Edits to a minibinder against a DUF86 protein

The target is a DUF86 domain-containing protein from Methanospirillum hungatei.

Target sequence: MTNKERIRNSIRLLDQYIDELNKIFPENYDEYKKSLIIRRSSERQIQIIIEQINDICAMLYRYVCSGIAGDELSILEKLSEHCLSTELCEKIRHMKGFRNILVHGYTSLNDALVYNNIFHGRAYIYQFMEEVEDCLKKLH

Starting binder sequence: MDEKFMELIEKYSDEIIEFQYSLSSGEAEKADKLKKILLKETEKDPEASEIMKKIIDEIEKIINS

Predicted starting complex, target first:
Amino acid sequence: MTNKERIRNSIRLLDQYIDELNKIFPENYDEYKKSLIIRRSSERQIQIIIEQINDICAMLYRYVCSGIAGDELSILEKLSEHCLSTELCEKIRHMKGFRNILVHGYTSLNDALVYNNIFHGRAYIYQFMEEVEDCLKKLH
Amino acid sequence: MDEKFMELIEKYSDEIIEFQYSLSSGEAEKADKLKKILLKETEKDPEASEIMKKIIDEIEKIINS
Repeated sequence: MTNKERIRNSIRLLDQYIDELNKIFPENYDEYKKSLIIRRSSERQIQIIIEQINDICAMLYRYVCSGIAGDELSILEKLSEHCLSTELCEKIRHMKGFRNILVHGYTSLNDALVYNNIFHGRAYIYQFMEEVEDCLKKLH
Repeated sequence: MDEKFMELIEKYSDEIIEFQYSLSSGEAEKADKLKKILLKETEKDPEASEIMKKIIDEIEKIINS
């Protein structure tokens, strides 16, 4: 299996994870707030999505950015120099901050922050898949 | 009210998350700057100001405990 095929398979899996999130994630905070099952399943699903995004970024980095000035720049910073837009990389960095929210416990504040992060973050996940595919088309 | 709380979360979630992260990682100067921004941005609306103060206090209590 080629590196492009590996990345495309990972994108298809990411798309499946987003579809699953959309089936459970409610359109309003009140439904999210009152259902433990919705909160726990949404939290777990977004963690799975973030892990998949990290894996895709690592594969893409190895494919496009090998052997140069990596010691001071994160994977996302290097990708923003080569094929992903700077704006998208910044939004992904913010979305990765999701894990830091839950480290400090399951409070009503943290539930609201998680809800808001998921509610607004889904658009950037779709943009990520689109920009990765466009990057792959440009590579031989 | 939950609606005002969620309006503040939607508007300031990035600053709140960064404040929480900066405080927990020991970046005291960055955390203090973010706290001041959040308080200043809400000072003209008494309800928003009260809610934001409670948000900040909760974060500080959890991280500094």

All structures here are computed, and so is every verdict on whether an edit strengthens, weakens or preserves binding; nothing is measured.

1. Q: How does predicted binding shift, if at all, with D14H and I16W together? A: It shifts far downward, and the starting design remains the baseline. In the binder's first helix, Asp14 rests against target His94 and Ile16 against target Leu113. With histidine and tryptophan in their places, the binder has no reliable modelled position on the target. The bulky tryptophan may crowd the interface, but the effects of the two edits cannot be separated.

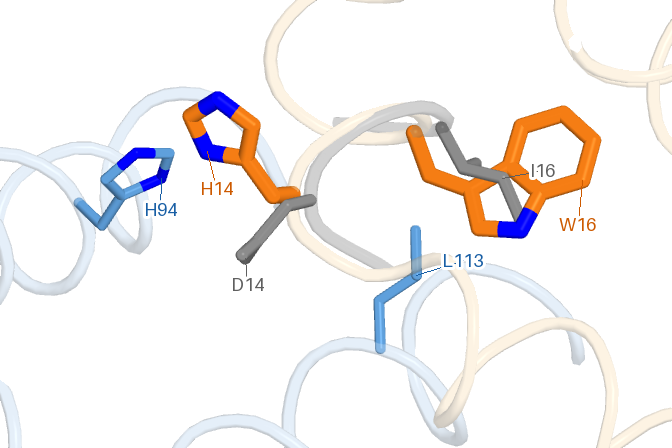
D14H and I16W near target His94 and Leu113, with old side chains in gray, new ones in orange and target residues in blue. Each close-up shows one of several predicted models, with close polar atoms joined by dashes; the description keeps to bonds found in a majority of the models.

2. Q: Is predicted binding enhanced by the variant with M6G and Q20V? A: No, it is greatly diminished, and the baseline stands. Binder Met6, in the first helix, lies against target Tyr29 and Ala112, while Gln20 farther along grazes target Asn100, Ile101, His104 and Asn110. The variant cannot be placed with confidence. Glycine removes methionine's nonpolar surface and valine removes glutamine's hydrogen-bonding amide, so either edit could be responsible.

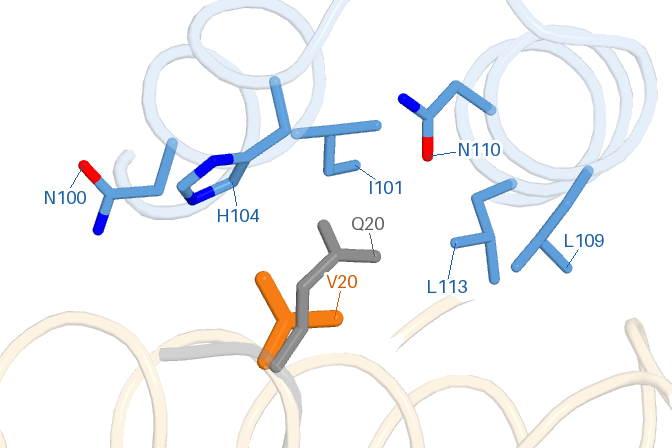
Q20V beside target Asn100, Ile101, His104 and Asn110.

3. Q: Which direction does the computed affinity move with S25D? A: It stays about where it is, and the edit is not kept. Binder position 25, at the end of the first helix, makes no lasting contact with the target as either serine or aspartate. In this pose the added negative charge seems to have nothing on the target to attract or repel.

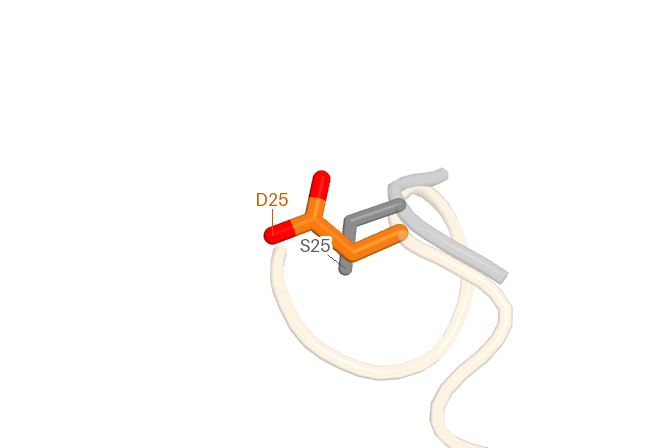
S25D, with no target residue close enough to be drawn.

4. Q: Is the I9E variant predicted to be a poorer binder than the baseline? A: Yes, a far poorer one, and it is dropped. Ile9, on the binder's first helix, nestles against target Ala112, Leu113 and Asn116. With glutamate there, no dependable binding arrangement emerges. The likely reason is that this patch is largely nonpolar, so a carboxylate would give up its surrounding water without finding a positive partner.

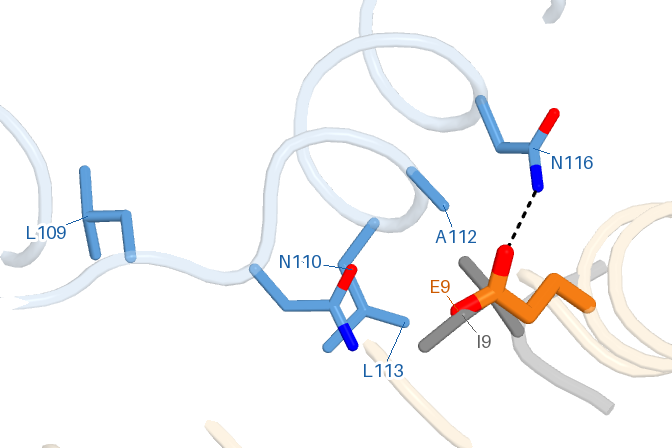
I9E facing target Ala112, Leu113 and Asn116.

5. Q: Do I16V and E58Y together give better predicted affinity than the baseline has? A: Yes, better affinity, and this variant becomes the baseline. Glu58, in the binder's third helix, only brushes target Thr107 and Leu109. Tyr58 lies against target Leu109, Asn110 and Leu113 and hydrogen-bonds to Asn110, a good match for a ring with a polar tip. The smaller Val16 keeps only a light touch on target Leu113. The whole binder also shifts: its Asp2 and Gln20 gain hydrogen bonds to target Ser108 and Asn117, respectively, and its Met6 reaches target Tyr115. Meanwhile, binder Phe5, Asp14 and Ile17 lose their respective packing with target Ala112, His94 and Ile101. This variant alone cannot divide the credit between the edits.

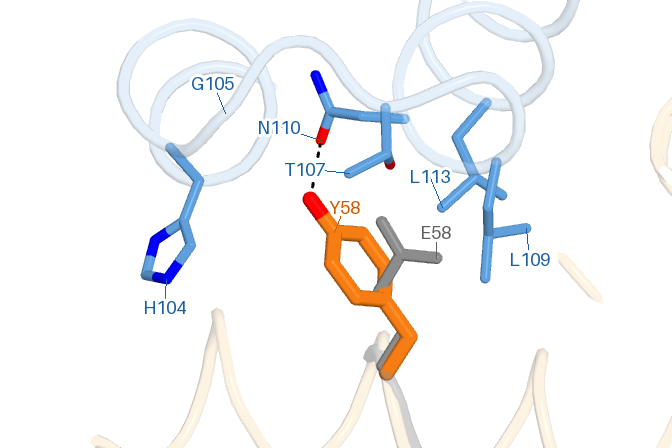
E58Y beside target Thr107, Leu109, Asn110 and Leu113.

6. Q: How does predicted binding shift when S25D is made on the new baseline? A: It shifts downward, so the binder keeps Ser25. The serine still has no regular contact with the target, whereas aspartate now forms a salt bridge with target Arg93. That pairing looks favorable, and the contacts do not explain the decline. An edit that is neutral in one background can be costly in another, even when it adds a salt bridge.

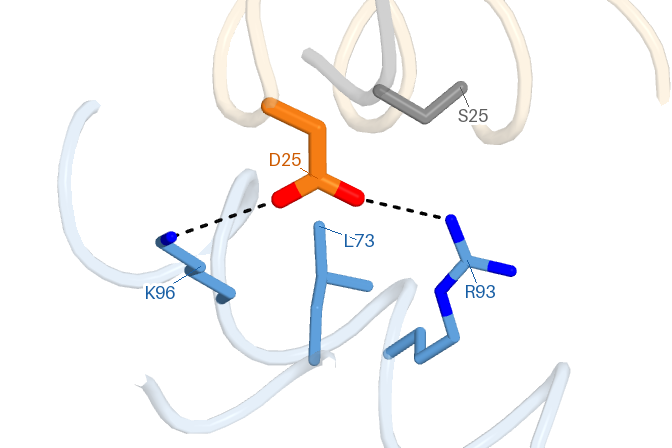
S25D near target Leu73, Arg93 and Lys96.

7. Q: Is predicted binding enhanced by the Y21F variant? A: No, it is essentially unaltered, and the baseline stays. In the current pose, Tyr21 of the binder's first helix leans on target Arg93 and His94. Phenylalanine, the same ring without the hydroxyl, retains only the His94 contact. This suggests that the hydroxyl and the Arg93 contact contribute little.

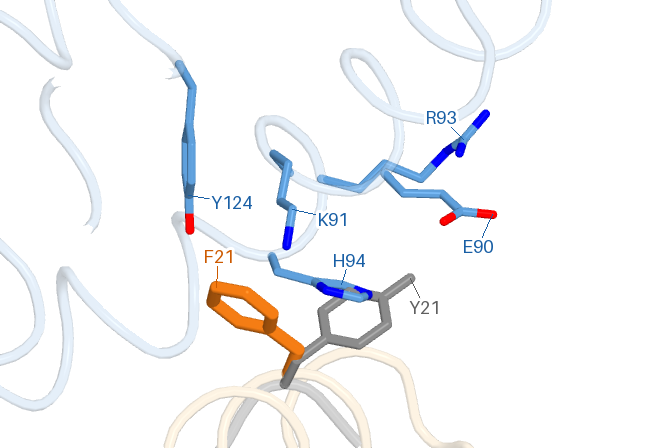
Y21F next to target Arg93 and His94.

8. Q: Which direction does the computed affinity move with Y21G? A: Sharply upward, and the edit is carried into the baseline. The binder gives up the ring that rests on target Arg93 and His94, leaving a glycine that just skims His94. Elsewhere, binder Ile62 gains packing against target Asn100, and binder Glu27 comes close to the similarly charged target Glu90, normally a drawback. Since tyrosine and phenylalanine fare alike, a plausible reading is that either ring keeps the binder from settling into a better fit.

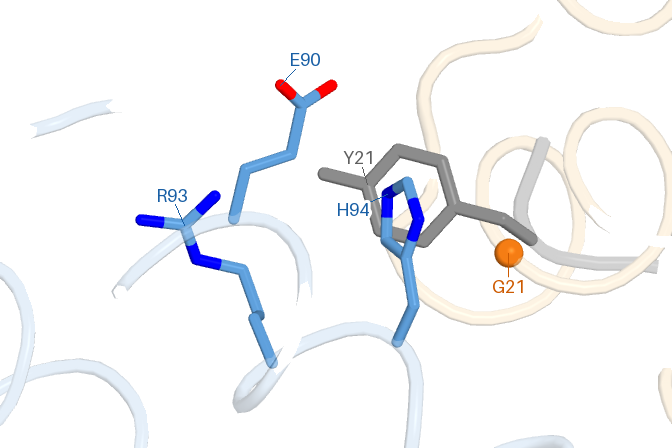
Y21G near target Glu90, Arg93 and His94.

9. Q: Is the M6L variant expected to be a poorer binder than the baseline? A: Yes, a much poorer one, so Met6 stays. This first-helix methionine contacts target Tyr29, Ala112 and Tyr115. Leucine holds on to Tyr29 and Ala112 but misses Tyr115, and binder Ile17 also loses its contact with target His120. Both side chains are nonpolar, so shape probably matters: long, flexible methionine can reach where shorter, branched leucine cannot.

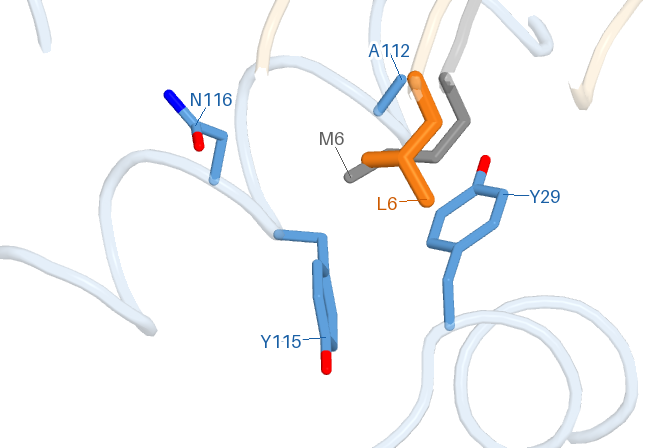
M6L among target Tyr29, Ala112 and Tyr115.

10. Q: Does G21L give better predicted affinity than the baseline has? A: No, far poorer affinity, and Gly21 is retained. Binder Gly21 makes only slight contact with target His94, and with leucine the model finds no convincing placement. Leucine, tyrosine and phenylalanine all trail glycine, which suggests there is little room for a large side chain. Size may not be the whole story, since both larger rings do allow a defined pose.

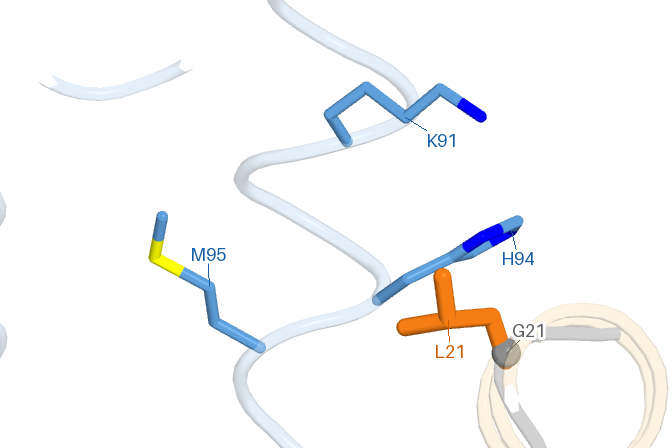
G21L near target Lys91, His94 and Met95.

11. Q: How does predicted binding shift with D2E and S13D together? A: It shifts steeply downward, and neither edit is kept. Both sit in the binder's first helix. Asp2 lies against target Lys33 and Ser108, forming a salt bridge with the lysine and a hydrogen bond with the serine. Ser13 hydrogen-bonds to target Asn116 and His120 and rests on the latter. The variant has no trustworthy pose. Glutamate keeps the charge but lengthens the reach, while aspartate swaps a small hydroxyl for a charged group; either could upset these polar pairings.

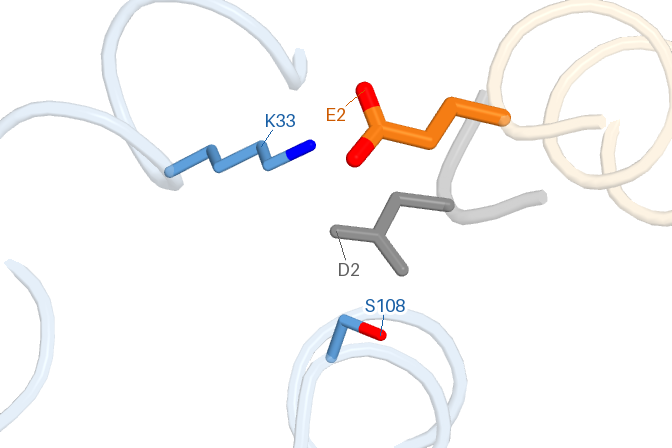
D2E beside target Lys33 and Ser108.

12. Q: Is predicted binding enhanced by the Y58E variant? A: No, it is strongly diminished, and the baseline keeps Tyr58. This third-helix tyrosine now spreads across target His104, Leu109, Asn110 and Leu113, with a hydrogen bond to Asn110. Restoring the original glutamate leaves only the Leu109 contact. Because the edit is made alone, it shows that the predictions depend on this tyrosine, probably for its broad packing surface and hydrogen bond. Whether binder Val16 also helps remains untested.

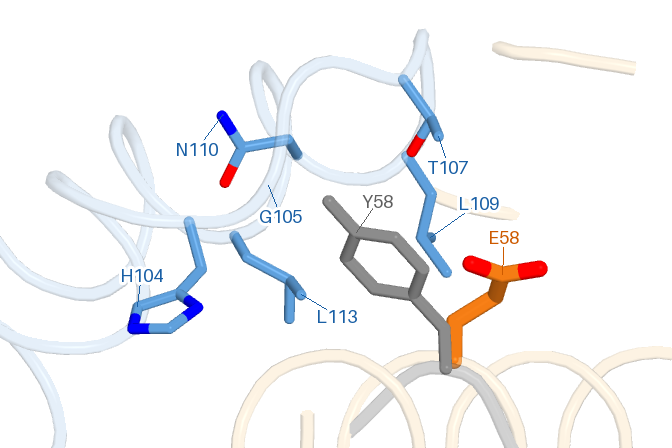
Y58E facing target His104, Leu109, Asn110 and Leu113.

13. Q: Which direction does the computed affinity move with D2Y? A: Far downward, so Asp2 stays. At the start of the binder's first helix, aspartate pairs with target Lys33 and Ser108. Tyrosine is bulky and uncharged, cannot form the salt bridge, and leaves the binder's position uncertain. The site appears to suit a short acidic side chain, although the only test of glutamate here is entangled with S13D.

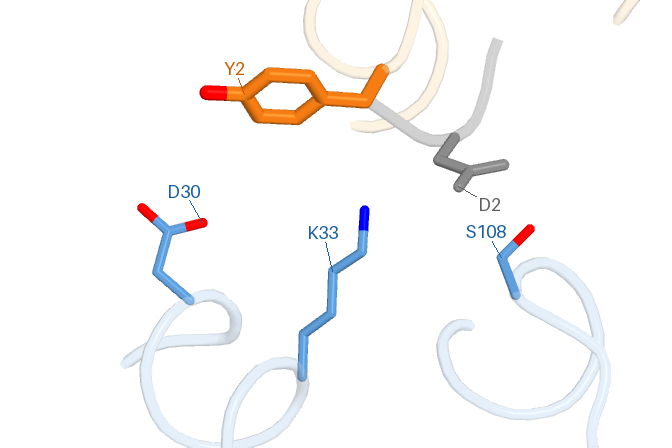
D2Y near target Asp30, Lys33 and Ser108.

14. Q: Is the S65Q variant predicted to be a poorer binder than the baseline? A: No, it is about equivalent, and the baseline is unchanged. Ser65, in the binder's tail, has no stable target contact, and the longer glutamine just reaches target His104. Binder Glu27 also picks up a salt bridge with target Arg93. These contacts may be too peripheral and exposed to water to add much.

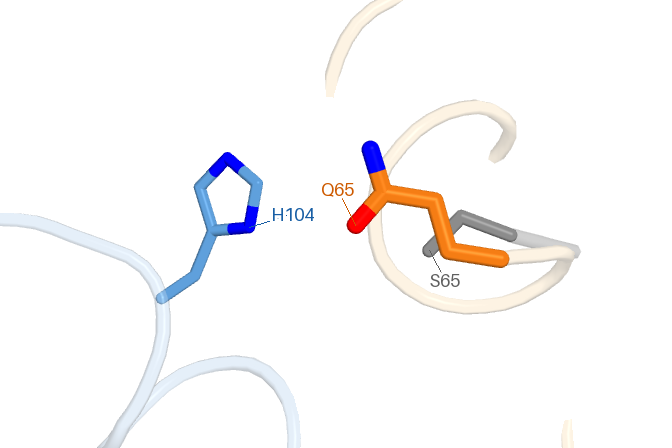
S65Q beside target His104.

15. Q: Does I55W give better predicted affinity than the baseline has? A: No, much poorer affinity, and the edit is discarded. Ile55, in the binder's third helix, lightly touches target Leu109. With tryptophan, the complex can no longer be modelled confidently. A light contact need not mean spare room: the large ring may crowd the target or disturb the packing of the binder's own helices.

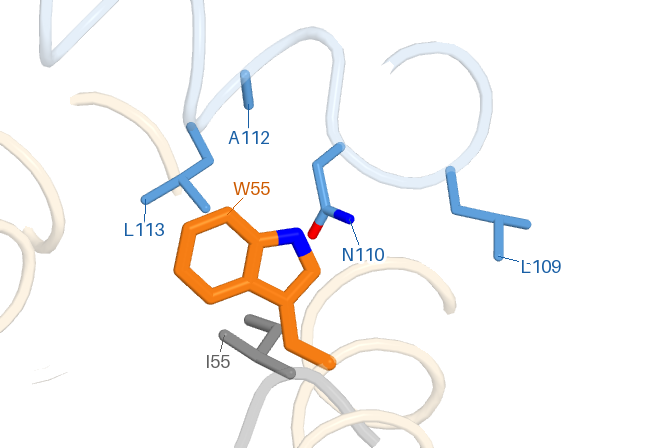
I55W near target Leu109, Asn110, Ala112 and Leu113.

16. Q: How does predicted binding shift with S22D and K30A together? A: It shifts far downward, and the baseline stands. Ser22, in the binder's first helix, grazes target His94, while Lys30, in its second helix, forms a salt bridge with target Glu90. No settled pose is found for the variant. It removes a positive charge and adds a negative one where binder Glu27 already approaches target Glu90, so repulsion is plausible, but neither edit is tested alone.

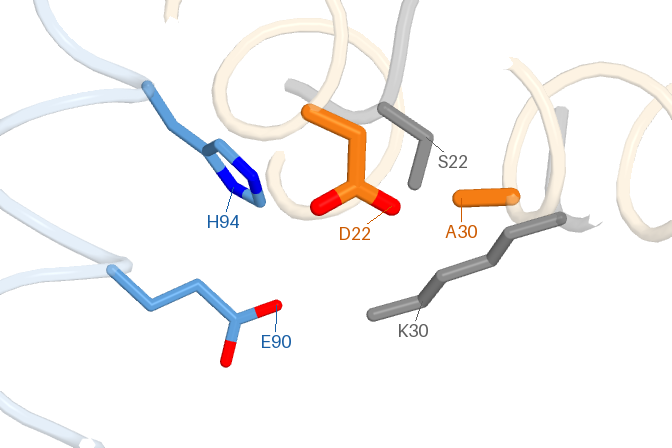
K30A and S22D near target Glu90 and His94.

The best design overall is variant 8, which carries I16V, Y21G and E58Y. It is predicted to bind far better than the starting design, and its interface is modelled with confidence.

Final binder sequence: MDEKFMELIEKYSDEVIEFQGSLSSGEAEKADKLKKILLKETEKDPEASEIMKKIIDYIEKIINS

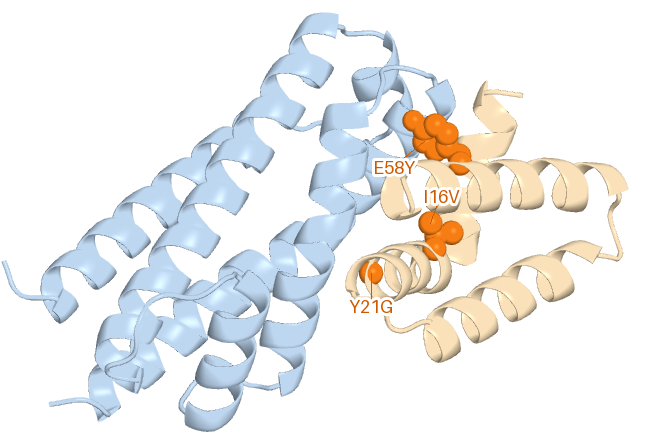
The whole final complex, with the target in pale blue, the binder in pale orange and the side chains that differ from the start as orange spheres.

The predictions favor a binder that covers the target's Leu109, Ala112 and Leu113 with well-fitted, largely nonpolar side chains. Single edits support isoleucine at binder position 9, methionine at 6 to reach target Tyr29 and Tyr115, and tyrosine at 58 to combine packing with a hydrogen bond to target Asn110. Binder Phe5, Ile17, Ile59 and Ile62 extend the packing, though none is edited here.

Around that patch, the predictions favor aspartate at binder position 2, paired with target Lys33 and Ser108, and glycine at 21, opposite target His94. The modelled interface also uses binder Ser13 with target Asn116 and His120, binder Gln20 with target Asn117, and binder Lys30 with target Glu90. These three are only edited alongside other positions, so their individual value is less certain.

On the binder, the predictions argue against glutamate at 9 or 58, leucine at 6, large side chains at 21, and bulky rings at 2 or 55. New salt bridges to target Arg93 come with no predicted gain, so a close fit at the nonpolar patch appears to matter more than extra contacts at the rim.